Changing a minibinder against a DUF1488 family protein

The target is a DUF1488 family protein from Paraburkholderia, or possibly one domain of it.

Target sequence: MEAIIEETISEEAPRVLPDKSGVAFCITSGKTSADCVVSIRALEDWFWLPRGADTARVLTTFSDGYGRIRAVAERRVRASSGQHVYLKTDDFRSRG

Starting minibinder: SDEEELIRLMKELLNSVSGDLDKIEAAAKEFLAEVLRRLGGDEDKKHEMMRKFFKKLYDRFPELGDELDEIMHKIRKELKANQ

Co-folded model of the target and the binder:
Amino acid sequence: MEAIIEETISEEAPRVLPDKSGVAFCITSGKTSADCVVSIRALEDWFWLPRGADTARVLTTFSDGYGRIRAVAERRVRASSGQHVYLKTDDFRSRG
Amino acid sequence: SDEEELIRLMKELLNSVSGDLDKIEAAAKEFLAEVLRRLGGDEDKKHEMMRKFFKKLYDRFPELGDELDEIMHKIRKELKANQ
């Protein structure tokens, strides 16, 4: 239990950043993994997060939108060799 | 409750749409109108209902992501205008 809990929680669980600027999460894209942050502004603009939402609402919104958020993050990882990706509102525009 | 009625309406509207973008937009506008009417000043619940509605649309029509983005922004703008 001890080793599984530490590795699973610390590496795969999404978390709201302490300054509430975004949600940190990790993805694996092909042979690489990336540490990602999706901005609160992107969640407001594309995922219906209300202004001033508490941590629980932010995480629920992230979880419901995870499929799209992951797809955008994977696109960014493929377009760059970076292992640290920050997703802004403009990254969710479908037409680029 | 208003939430239960809105969930019922959501299911009805989503059952009636196909991949026809005009019908999808009309359904989203109808759902927004009822959300505004029933949930008035409860901004959190209005956002939650619209989030659930669009999540189901994106899940059902993954091939229409770009077109759904445009519809969603149109509806979000309308929600903000009718606060």

All structures and binding changes described here were predicted by computer, and none was measured.

The first design changed D to S at position 69 and R to K at position 76, in the binder's fourth helix. D69 had touched target W46, R68 and S94, while R76 had lain against target D45 and W48 and hydrogen-bonded to the E44 backbone. The variant was predicted to bind better than the start and became the running best. K76 kept those contacts but lost a salt bridge to D45. S69 traded a salt bridge to R68 for a hydrogen bond, and binder D66 now paired with target R68 and R75. Removing a competing negative charge may have helped, though the changes were not separated.

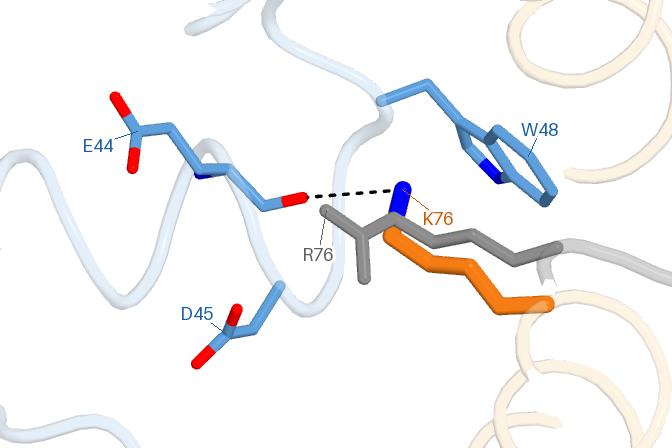
R to K at position 76 near target E44, D45 and W48, with the old side chain gray, the new one orange and target residues blue. Each close-up shows one of several predicted models, with close polar atoms joined by dashes; a bond that most other predictions lack is treated as absent in the text.

Next came M to N at position 72, where the methionine had rested on target W46 and W48. The binder was now predicted to bind far more readily, and the change was carried forward. N72 still touched W48, but also hydrogen-bonded to it and to the W46 backbone. An amide can both donate and accept hydrogen bonds, so it probably satisfied polar groups that methionine had merely covered.

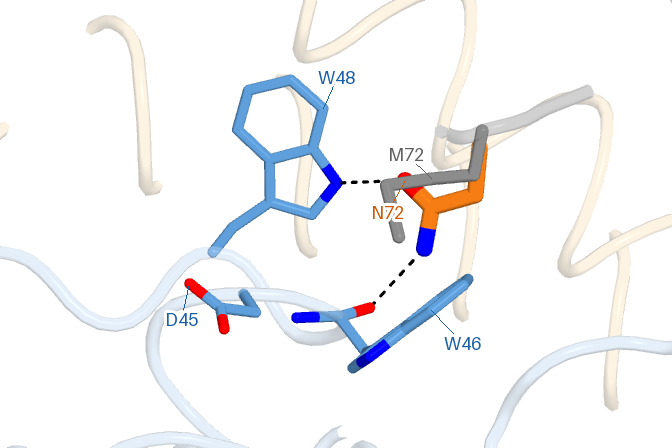
M to N at position 72, with target D45, W46 and W48.

The third design combined F to L at position 54, in the third helix, with S to G at position 69. F54 had leaned on target W48, and S69 had touched W46 and bonded to R68. Against the running best, predicted binding was about the same, and neither change was kept. L54 reached target F47 as well as W48, while G69 only grazed W46. Unless the changes offset each other, neither the aromatic ring nor the serine's hydrogen bond seemed essential.

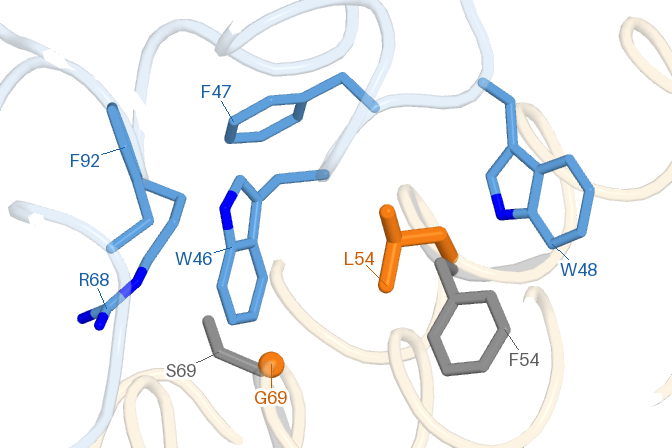
F to L at position 54 and S to G at position 69, with target W46, F47, W48, R68 and F92.

G to E at position 65 replaced a fourth-helix glycine that had scarcely reached target R68. Predicted affinity fell steeply. E65 lay against R68, but binder D66 lost its salt bridges to R68 and R75, and S69 lost its hydrogen bond. An acid beside an arginine looks attractive, yet this one apparently disrupted the partnerships already there.

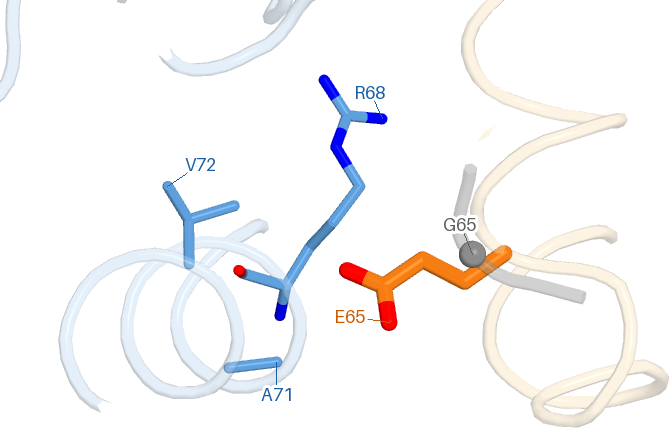
G to E at position 65, with target R68, A71 and V72.

R to Y at position 51 altered a third-helix arginine that had lain across target W48 and T61 and formed a salt bridge with D64. In the prediction, this variant behaved as a severely compromised binder. It could not be placed reliably on the target, so its contacts were unknown. Losing the positive charge facing D64 was a plausible cause.

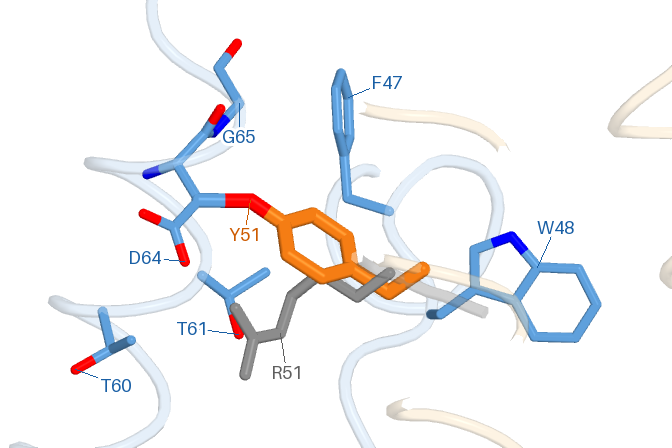
R to Y at position 51, with target F47, W48, T60, T61, D64 and G65.

The sixth design paired R to L at position 51 with N to M at position 72, replacing the partner of target D64 and the amide bonded to W46 and W48. Of the two designs, the running best was by far the better predicted binder. L51 touched target F47, W48, T61 and D64, and M72 covered the tryptophans again, but the salt bridge and the amide's hydrogen bonds were gone. Hydrophobic contact seemed a poor substitute, although the cost could not be divided between the changes.

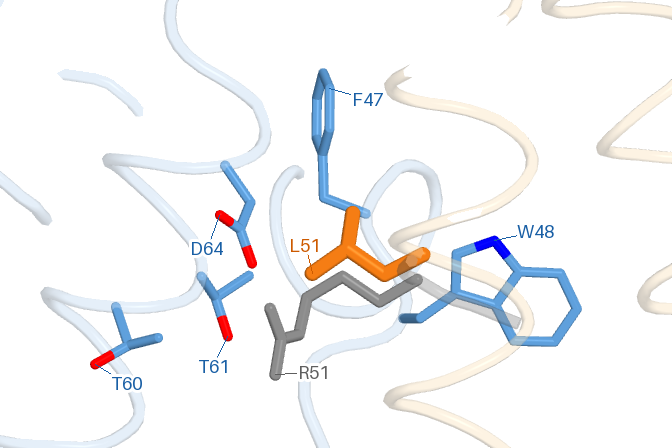
R to L at position 51, with target F47, W48, T60, T61 and D64.

K to R at position 76 restored the starting residue where lysine had touched target D45 and W48 and bonded to the E44 backbone. The binder was expected to bind about as before, so lysine stayed. R76 made the same contacts and regained the salt bridge to D45, which evidently added little. This hinted that the first design's gain came from position 69, though position 72 had changed since then.

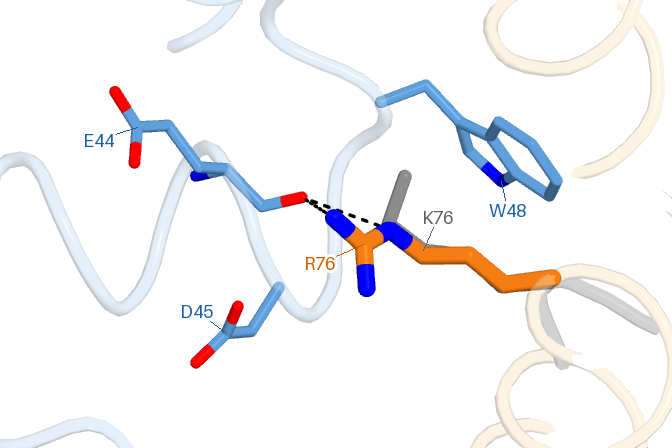
K to R at position 76, with target E44, D45 and W48.

The next design joined K to N at position 55 with S to E at position 69. K55, in the third helix, had rested against target D64, and S69 against W46 and R68. The pair was predicted to leave a much poorer binder. N55 hardly reached D64 or R68. E69 formed a salt bridge with R68, while binder D66 lost its own to R68 and R75. As at position 65, an added acid may have competed with D66, but losing the lysine could also have mattered.

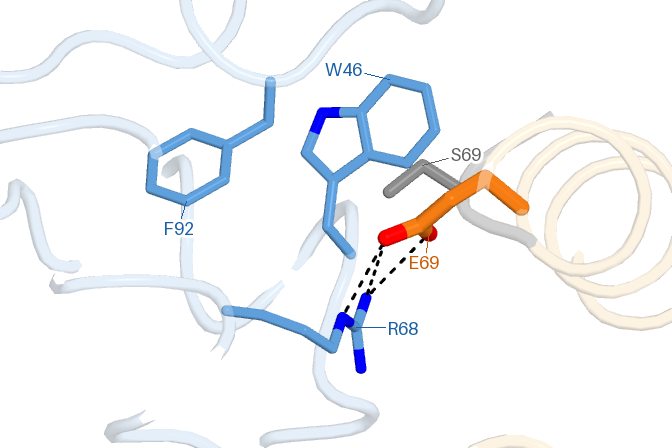
S to E at position 69, with target W46, R68 and F92.

K to Y at position 55 changed that lysine beside target D64 on its own. Modelled affinity dropped sharply. Y55 touched target F47, D64 and G65 and hydrogen-bonded to the T61 backbone, while binder H47 slipped off target P50. The wider contact brought no benefit, perhaps because D64 favored a positive neighbor, which neither tyrosine nor asparagine supplied.

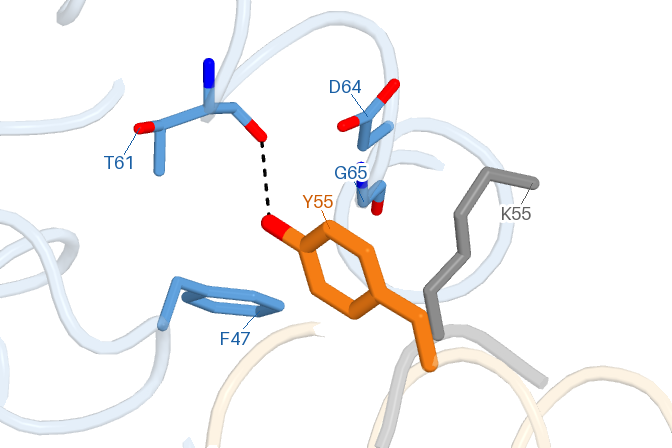
K to Y at position 55, with target F47, T61, D64 and G65.

The tenth design changed F to L at position 54 and N to R at position 72. Both old residues had touched target W48, with N72 also bonding to it and to the W46 backbone. The variant was modelled as a far weaker binder, with no dependable placement on the target. Since L54 had been tolerated in the third design, suspicion fell on R72, probably too long to reproduce the asparagine's close hydrogen bonds.

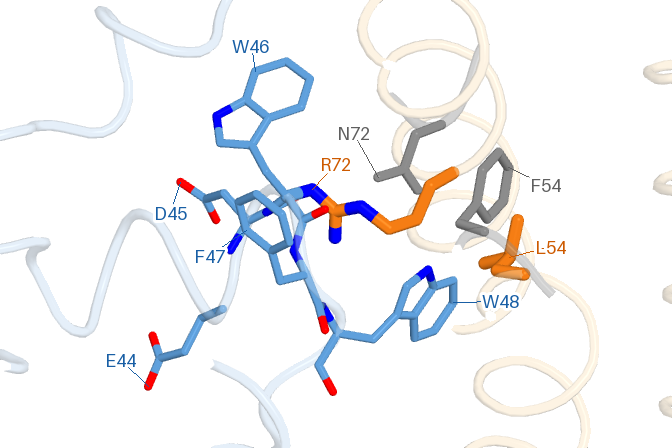
N to R at position 72 and F to L at position 54, with target E44, D45, W46, F47 and W48.

R to F at position 51 was then combined with F to L at position 54, altering neighbors on target W48, the first of which had also paired with D64. The running best was predicted to be much the better binder, and the variant's position on the target was again uncertain. Every design that replaced R51 with an uncharged residue had fared badly, making that change the likelier cause.

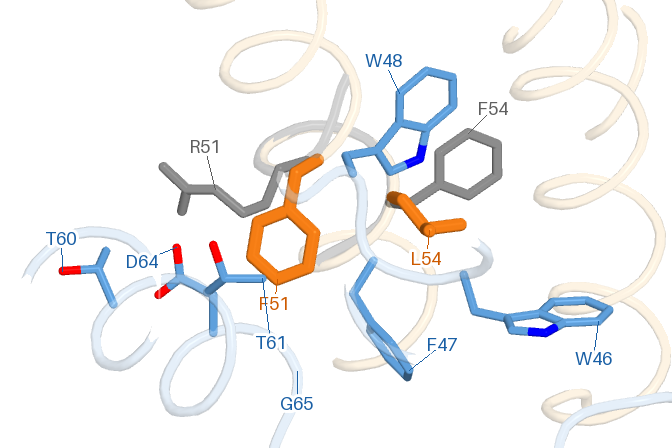
R to F at position 51 and F to L at position 54, laid onto the earlier design's pose, with target W46, F47, W48, T60, T61, D64 and G65.

E to D at position 48 shortened a third-helix acid that had made no lasting contact with the target. The binder was now predicted to bind more readily, and this became the running best. D48 formed a salt bridge with target R57, as did binder D44. The shorter side chain presumably held its charge where R57 could use it. That seemed to outweigh binder R51 leaving target W48 and sitting near the like charge of R57.

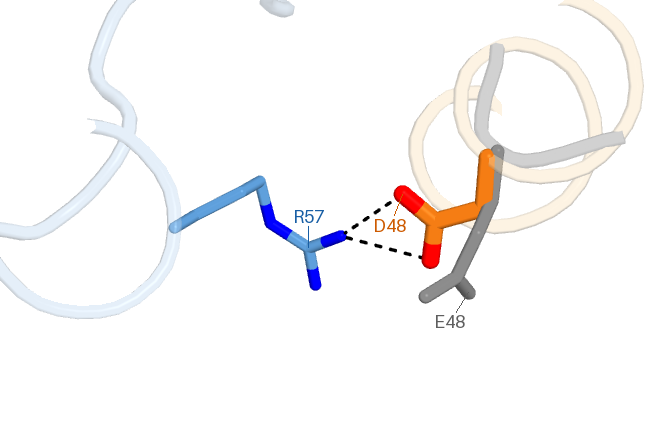
E to D at position 48, with target R57.

L to H at position 79 replaced a fourth-helix leucine resting on target W48. Predicted binding was essentially unchanged, and the change was dropped. H79 also touched W48, while binder F54 and I75 lost contact with it, suggesting some latitude in how this tryptophan was covered.

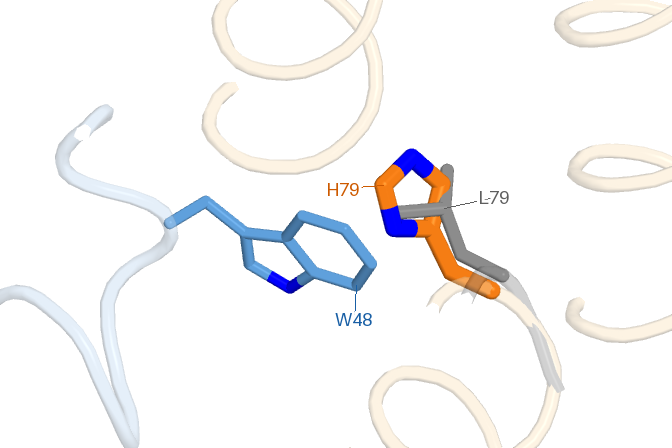
L to H at position 79, with target W48.

D to L at position 2 and N to R at position 15 altered first-helix residues with no persistent target contact. Computed affinity stayed about level, and neither was kept. The new residues did not engage the target either, which probably explained the indifference.

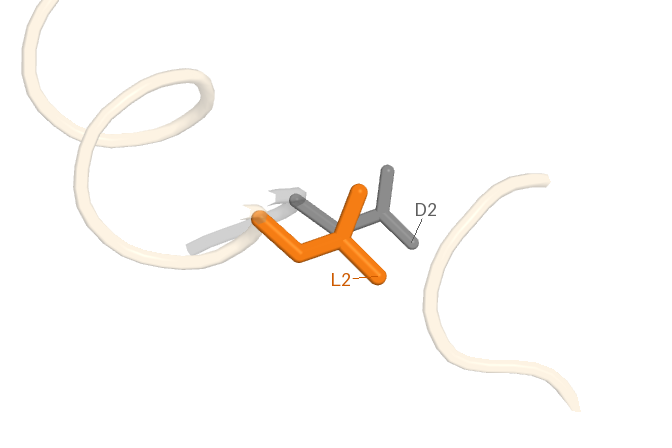
D to L at position 2, with no target residue close enough to draw.

Another design combined D to K at position 22, in the second helix and without a regular target partner, with I to A at position 75, which had touched target W48. It was predicted to be about equivalent to the running best, which stayed. K22 found no stable partner, and A75 still reached W48, though binder K76 lost touch with target D45. Bulk at position 75 appeared dispensable.

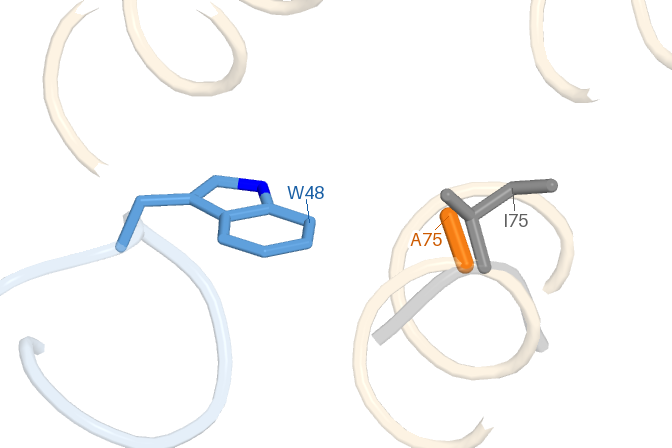
I to A at position 75, with target W48.

D to M at position 44 came with I to V at position 75. Binder D44 had formed a salt bridge with target R57, and I75 had lain against W48. Neither this variant nor the running best was the clearly better predicted binder, so the changes were not kept. M44 rested on target P50 and R57, and V75 remained on W48. The new packing may have offset the lost charge, or binder D48 may have sufficed for R57.

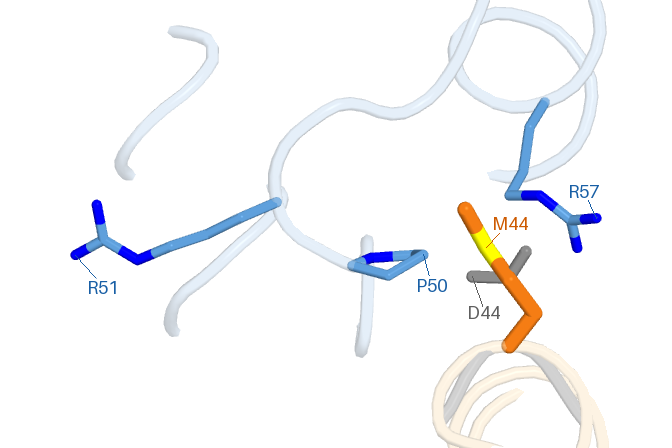
D to M at position 44, with target P50, R51 and R57.

The best design overall was the twelfth, carrying D48, S69, N72 and K76. It was predicted to bind far better than the start, with a confidently modelled interface.

Final sequence: SDEEELIRLMKELLNSVSGDLDKIEAAAKEFLAEVLRRLGGDEDKKHDMMRKFFKKLYDRFPELGDELSEINHKIKKELKANQ

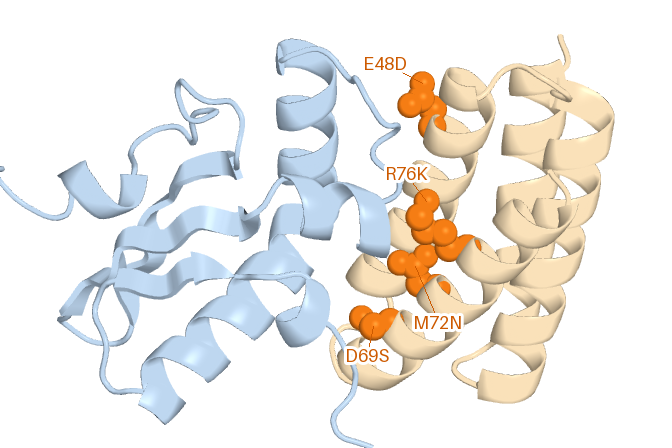
The final complex, with the target pale blue, the binder pale orange and side chains differing from the start as orange spheres.

The predictions favored a binder whose third and fourth helices covered target W46 and W48 and matched the surrounding charges. At binder position 72 they favored a short amide bonding to W48 and the W46 backbone. They also favored arginine at 51 and lysine at 55 facing target D64, aspartate at 48 facing R57, and a small uncharged residue at 69, with D66 paired to target R68 and R75. Lysine or arginine served at 76, and positions 44, 54, 75 and 79 tolerated the replacements tried, some only in combination. The predictions argued against uncharged replacements at 51 or 55, methionine or arginine at 72, and acids at 65 or 69 that might compete with D66.